How does one protein hold on to a surface where strands, helices and loops mix oily side chains with polar and charged groups? Burying the oily parts is favorable, but every polar group stripped of water needs a new partner. That is the problem for a 63-residue minibinder facing a DUF3558 domain-containing protein from Goodfellowiella coeruleoviolacea. Every structure and binding effect here is computed, and none is measured.

The target sequence is MVTFPPAGTTLDRYYKNKAQYPAFEESEVANYPAANFDITDAKHGQCSTIVGVAKDAVFIVQASAGSDDPQYSTPCTLSAKAAEIVVNNLKGDR

The starting binder is MADARIRIRYIKLYPGSWPLEAELDDGGRRITIFAAVTDDDDDDEEDARRRAARIFRRVLREL

Modelled complex:
């Protein structure tokens, strides 16, 4: 189950609370600051990527790979790639 | 159509935000995207659904 963050959530809040996530990695998506995180400790081929597209604007992509998927052991690569595609579409669709 | 590759669910969680929940099922992976559409010129759910479908088609094509 995926929890959507409350209104007013920022990327900085995730950085400040990184100790609450079994898996947390600061990253960058399409030159925007980002982070990969997973509350299930990546045990189920799942990872989420949050991208800070503006000071007070974020979006989150959650990816789940099935056990037959080569990226089951690297789910954050999948979530980050999907996030990159989303960001590029936001830039192009303005 | 029994095409389960793209499923879009539209969930409004907070005033001034349009969380977009869409599911892509690619035969072994599931991608769920939660994007807040905070700059909504109107609250037309059909337009939000159309924007989501466009983004998901691009994700499927490029992923």
């Amino acid at each position: 189950m995926v929890t959507f963050p409350p209104a007013g959530t920022t990327l900085d809040r995730y950085y400040k609370n990184k100790a609450q996530y079994p898996a947390f990695e600061e990253s960058e998506v399409a030159n925007y600051p980002a982070a990969n995180f997973d509350i299930t400790d990546a045990k189920h081929g799942q990872c989420s990527t949050i991208v800070g597209v503006a000071k007070d604007a974020v979006f989150i992509v959650q990816a789940s790979a099935g056990s037959d998927d080569p990226q089951y052991s690297t789910p954050c690569t999948l979530s980050a790639k999907a996030a990159e595609i989303v960001v590029n579409n936001l830039k192009g669709d303005r | 159509m029994a095409d389960a590759r793209i499923r879009i669910r539209y969930i409004k969680l907070y005033p001034g935000s349009w969380p977009l929940e869409a599911e892509l099922d690619d035969g072994g992976r599931r991608i769920t995207i939660f994007a807040a559409v905070t700059d909504d010129d109107d609250d037309d759910e059909e337009d939000a659904r159309r924007r989501a479908a466009r983004i998901f088609r691009r994700v499927l094509r490029e992923l």

Each step mutates the baseline, the best binder so far. The starting binder has no reliable placement on the target, so its contacts are unknown.

Is A35M, which lengthens a small side chain in the binder's third strand, worth making? Not for binding, where no change is expected. The methionine offers more nonpolar surface, but the binder still finds no definite position.

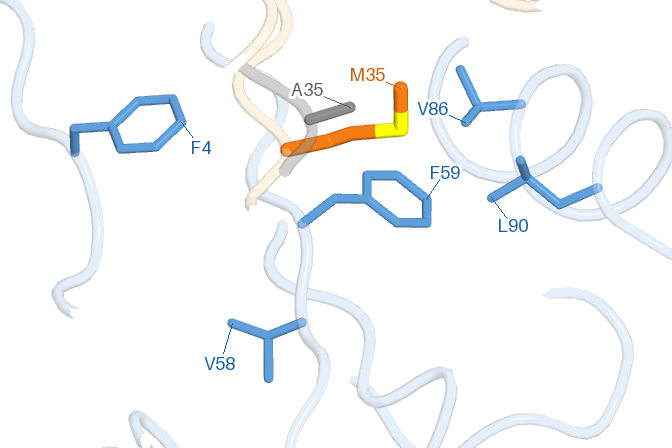
A35M is shown with the old side chain in gray, the new one in orange, and target residues F4, V58, F59, V86 and L90 in blue. The close-ups each come from a single predicted structure, whose polar contacts are dashed; the text follows the consensus of the predictions, so the two can differ.

Could R29N+T32I, both in the third strand, weaken the interaction? Yes, it is predicted to. The pair removes a positive charge and a hydroxyl, and without a dependable model of the complex, neither can be singled out.

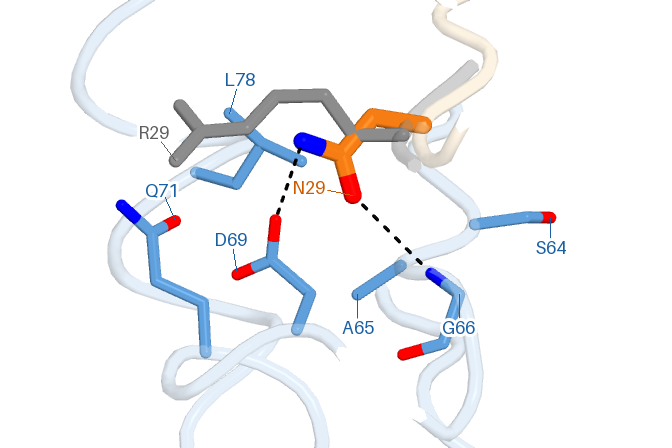
R29N is shown near target residues D69, Q71 and L78.

Does R29H+I55W, placing rings in the third strand and the helix, improve, impair or maintain binding? The prediction is that it impairs it. Lost charge or added bulk could be responsible, but there are no trustworthy contacts to decide.

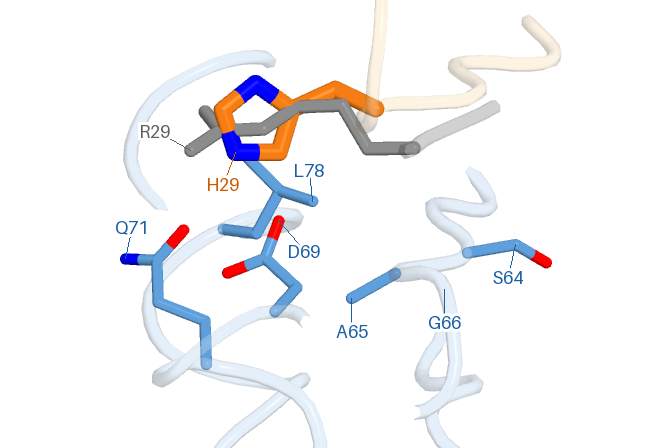
R29H is shown near target residues D69, Q71 and L78.

What about F34A+E62Q, which removes a ring from the third strand and a charge from the helix: is it worthwhile? Not for binding, which is expected to stay about level. The binder's placement remains unresolved.

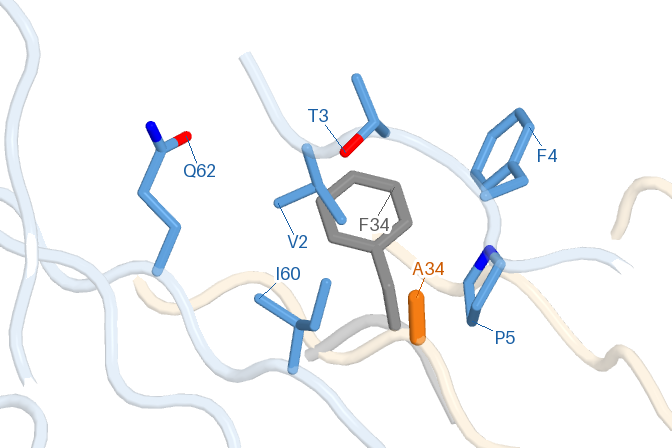
F34A is shown near target residues F4, I60 and Q62.

Could T32H, replacing a third-strand threonine with no known partner, loosen binding? That is unlikely, as predicted binding stays similar. H32 does rest against target V2 and form a backbone hydrogen bond with target Q62, but those contacts bring no clear advantage, and the mutation is not kept.

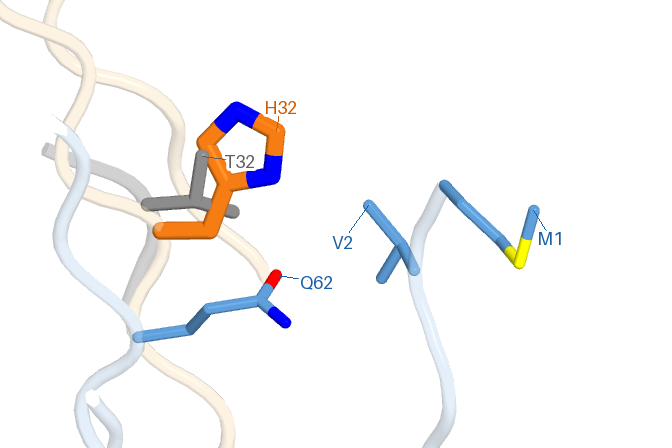
T32H is shown near target residues M1, V2 and Q62.

Would I33R+R58S, adding a charge to the third strand and taking one from the helix, help, hurt or change nothing? It is predicted to hurt. Arginine is a poor substitute wherever isoleucine needs to be buried, but the complex is too uncertain to blame either mutation.

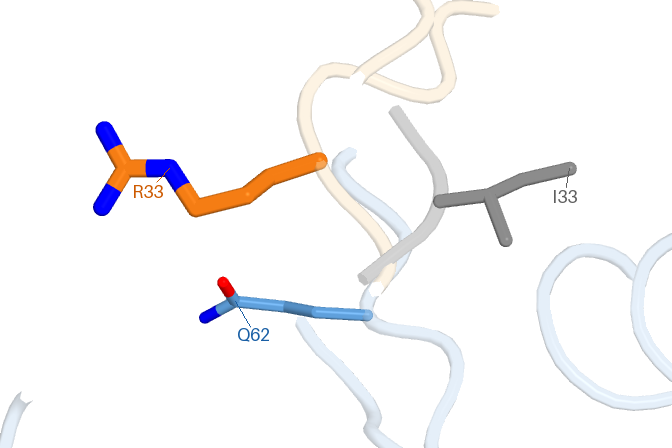
I33R is shown near target Q62, with the old binder laid onto the new pose.

Is there anything to gain from R29S+E62M, which removes charges from the third strand and the helix? Probably not, since binding is predicted to fall. No credible arrangement emerges to explain it, though every pair so far that replaces binder R29 has fared worse.

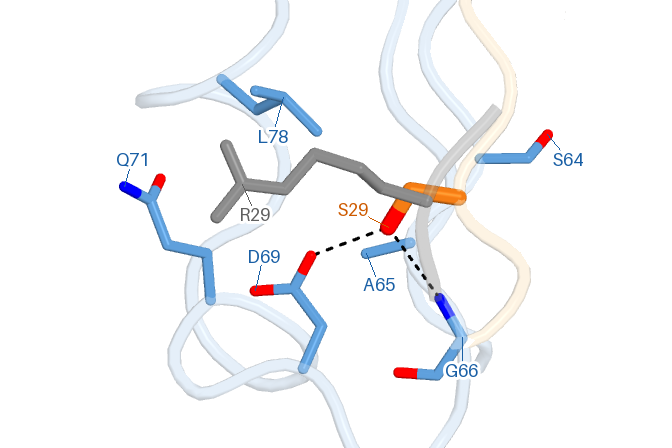
R29S is shown near target residues D69, Q71 and L78.

Might R30L+F34M, putting two nonpolar side chains in the third strand, weaken the interaction? Probably not, as computed binding is much the same. The model still cannot say where either residue meets the target.

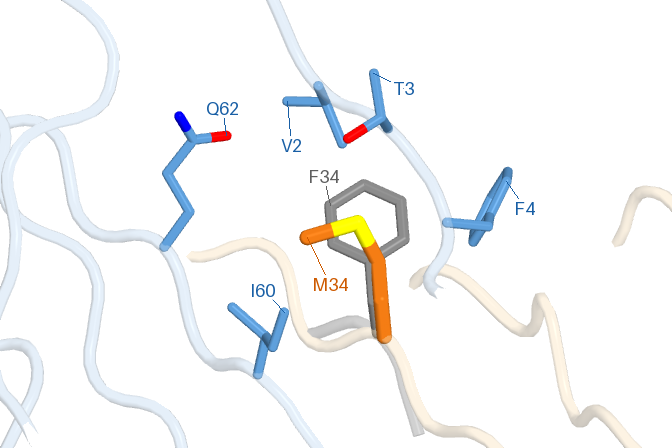
F34M is shown near target residues F4, I60 and Q62.

How would you judge P19V, at a second-strand proline whose contacts are unknown: better, worse or the same? It is expected to maintain binding. V19 leans on target F4, but that nonpolar contact is apparently not enough to displace the baseline.

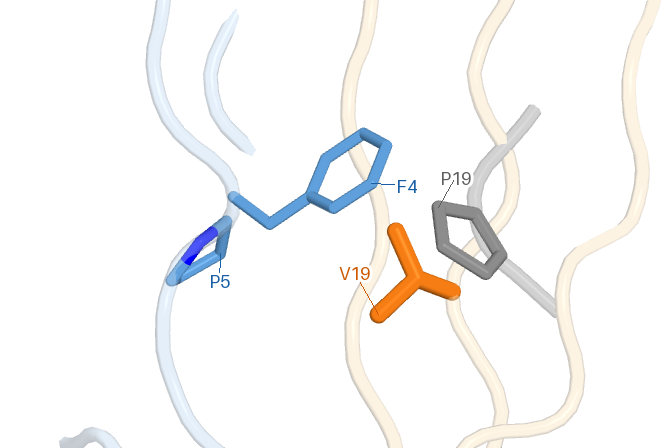
P19V is shown near target residues F4 and P5.

Is T32V+F34S, making one third-strand position nonpolar and another small and polar, a useful trade? Not for binding, as no change is predicted. The placement stays uncertain, although the binder's F34 ring again looks dispensable.

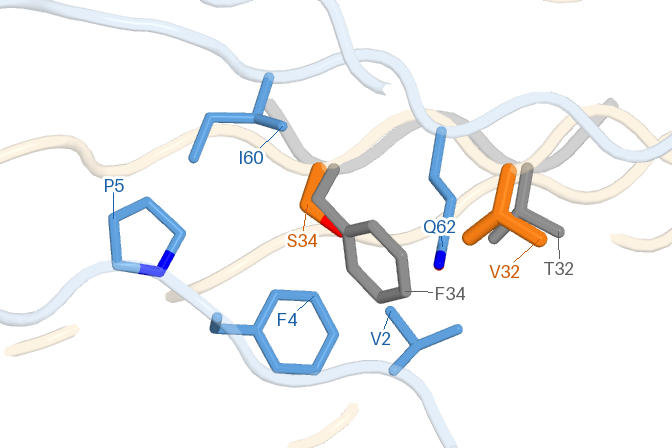
T32V+F34S is shown near target residues V2, F4, I60 and Q62.

Could R29K, on its own in the third strand, cost any affinity? That is unlikely, and the modelled affinity stays similar. No contacts can be assigned, but lysine keeps the positive charge that asparagine, serine and, for the most part, histidine lack, which suggests that charge matters here.

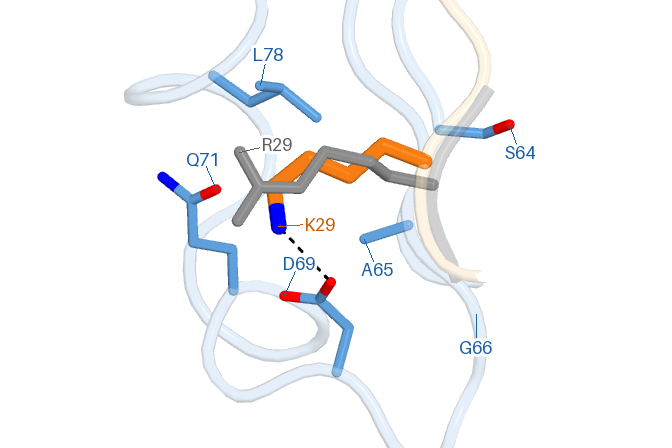
R29K is shown near target residues D69, Q71 and L78.

Does Y14R+L63R, in the first strand and at the binder's tail, raise, lower or preserve affinity? It is predicted to lower it. Two side chains suited to burial become charged, but with no settled pose, the cause remains open.

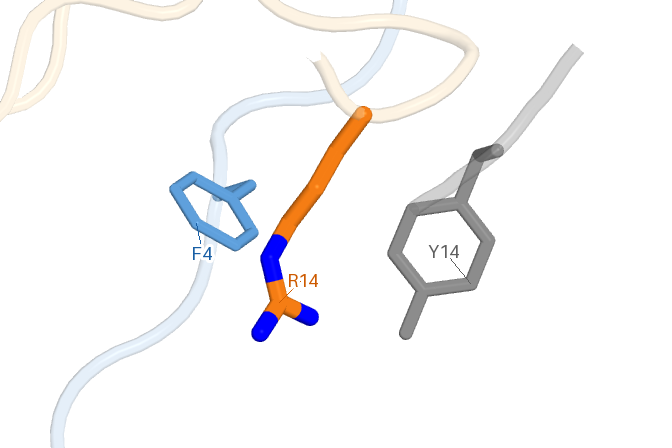
Y14R is shown near target F4, with the old binder laid onto the new pose.

Is P19Y+A36P, in the second and third strands where the starting residues have no established partners, worth making? Probably, yes. A gain in binding is predicted, and this becomes the baseline. Y19 lies against target P5 and hydrogen bonds to its backbone, while P36 meets target F59. Tyrosine offers both a broad ring and a hydrogen bond donor, which the valine tried earlier lacks. Yet proline also sits well against aromatic rings, so the credit belongs to the pair.

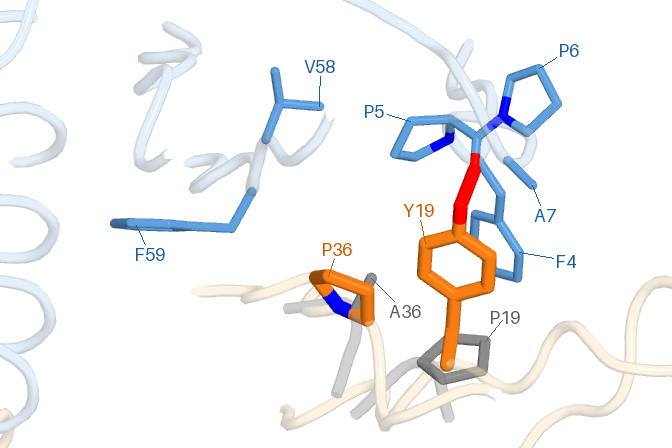
P19Y+A36P is shown near target residues F4, P5, V58 and F59.

Could Y14V, shortening a first-strand residue that now touches target A7, weaken the interaction? That is unlikely, since predicted binding holds steady. V14 has no lasting contact with the target, which suggests that the contact with A7 contributes little. The baseline keeps its tyrosine.

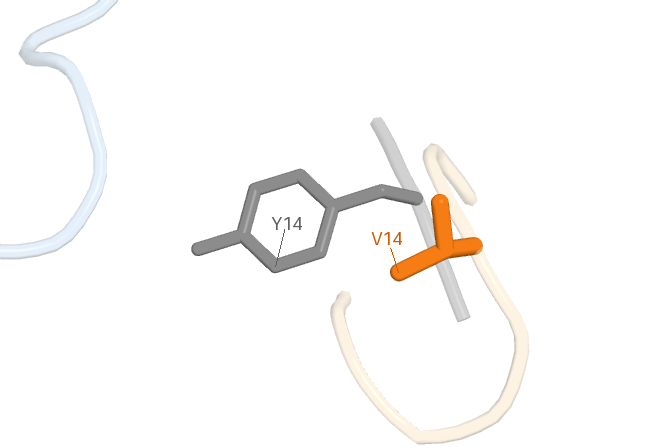
Y14V is shown with the old binder laid onto the new pose and no target residue close enough to draw.

Binder R29 now lies against target D69 and L78 and hydrogen bonds to target Q71, so does R29Q improve, impair or maintain binding? It is expected to impair it, and the binder loses its well-defined placement. Glutamine can form hydrogen bonds, but it is shorter and neutral. A long, positive side chain probably suits the neighborhood of the acidic D69, which also fits the earlier tolerance of lysine.

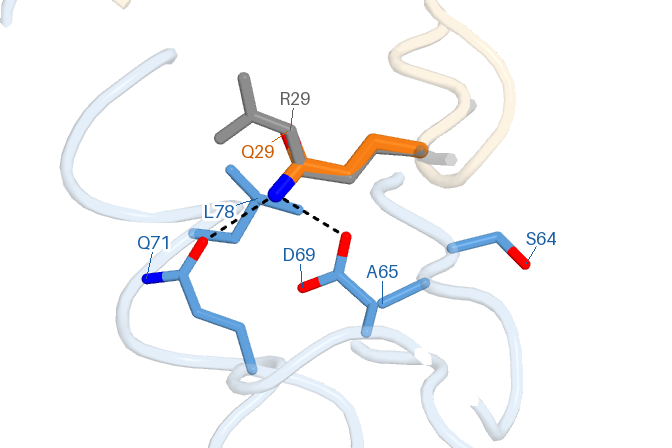
R29Q is shown near target residues D69, Q71 and L78.

Is I31V+E62Q worthwhile, given that I31 in the third strand touches target A63 and L78, and E62 in the helix touches target I85? Probably, yes. Binding is predicted to strengthen, and both mutations join the baseline. V31 retains only L78, and binder Q62 stays against I85. Elsewhere, binder F56 and V59 reach target V86, and V59 also meets target N89, while binder I11 and L13 lose target F4 and binder I33 loses target V61. A smaller strand residue may let the helix settle differently, and a neutral amide may suit the oily I85. Neither mutation is tested alone, however, and E62Q brought no gain in its earlier pairing.

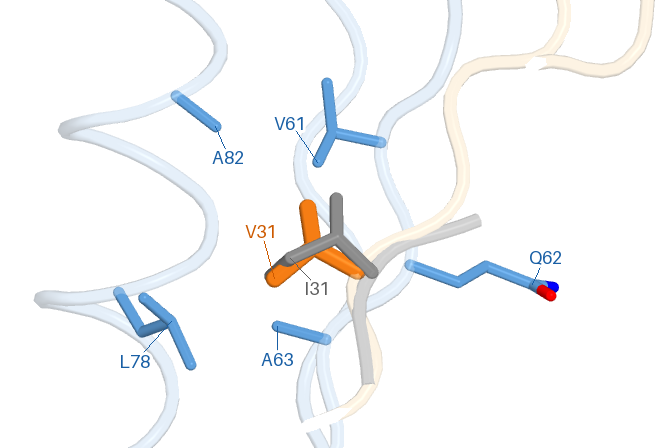
I31V is shown near target residues V61, A63, L78 and A82.

Could F34A weaken binding, when this third-strand phenylalanine's only contact is a backbone hydrogen bond with target I60? That is unlikely, for it is predicted to strengthen it, and the mutation is kept. A34 preserves the hydrogen bond and fits against target F4. Binder I33 regains target V61, and binder R51 reaches target D93. Removing the ring plausibly makes room for F4. Alanine, methionine and serine here made little difference in paired mutations of the starting binder, so the benefit may depend on an interface that is already in place.

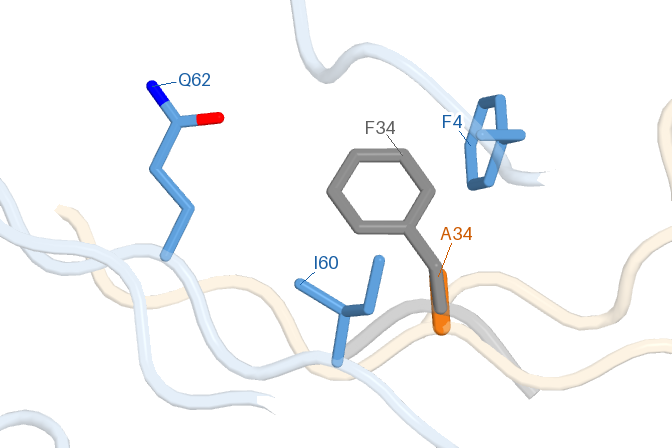
F34A is shown near target residues F4, I60 and Q62.

The best design overall carries P19Y+I31V+F34A+A36P+E62Q. Its predicted binding is far better than that of the start, and its interface is modelled with moderate confidence.

Its sequence is MADARIRIRYIKLYPGSWYLEAELDDGGRRVTIAAPVTDDDDDDEEDARRRAARIFRRVLRQL

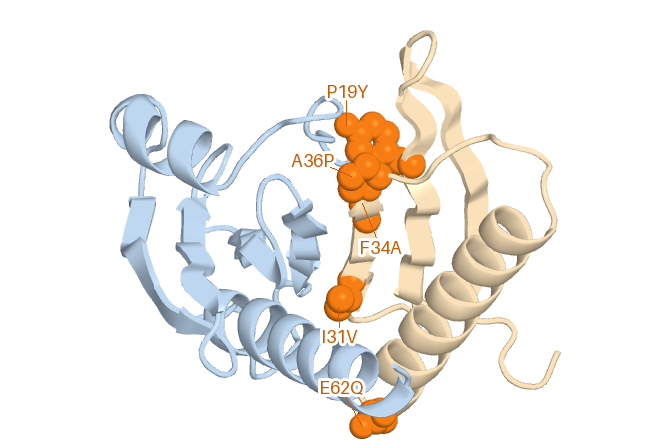
The whole final complex is shown with the target in pale blue, the binder in pale orange, and side chains that differ from the start as orange spheres.

So what does this target want from a binder? The predictions favor a strand that pairs with its own, with the backbones of binder G28, R30, T32 and A34 bonded to target G66, S64, Q62 and I60, respectively. They favor a small side chain at binder position 34, which joins I11, L13, Y19 and E21 around target F4, while Y19 also hydrogen bonds to the backbone of target P5. Binder P36 arrives with that tyrosine, but its contact with target F59 is absent from the final model.

Along the target's helices, the models favor mostly nonpolar partners: binder V31 against L78, I33 against V86, V59 against A82, I85 and V86, and L63 against K81 and A82, with the binder's neutral Q62 beside I85. Arginines serve the polar parts, with binder R51 and R58 engaging target D93, the latter through a salt bridge, and binder R29 lying beside target D69. The clearest thing to avoid, on these predictions, is trading the long, positive side chain at binder position 29 for a shorter, neutral one. A bulky ring at position 34 is also disfavored once the strands are paired, and new charges at nonpolar binder positions such as 33 and 63 deserve caution, though that evidence comes only from paired mutations.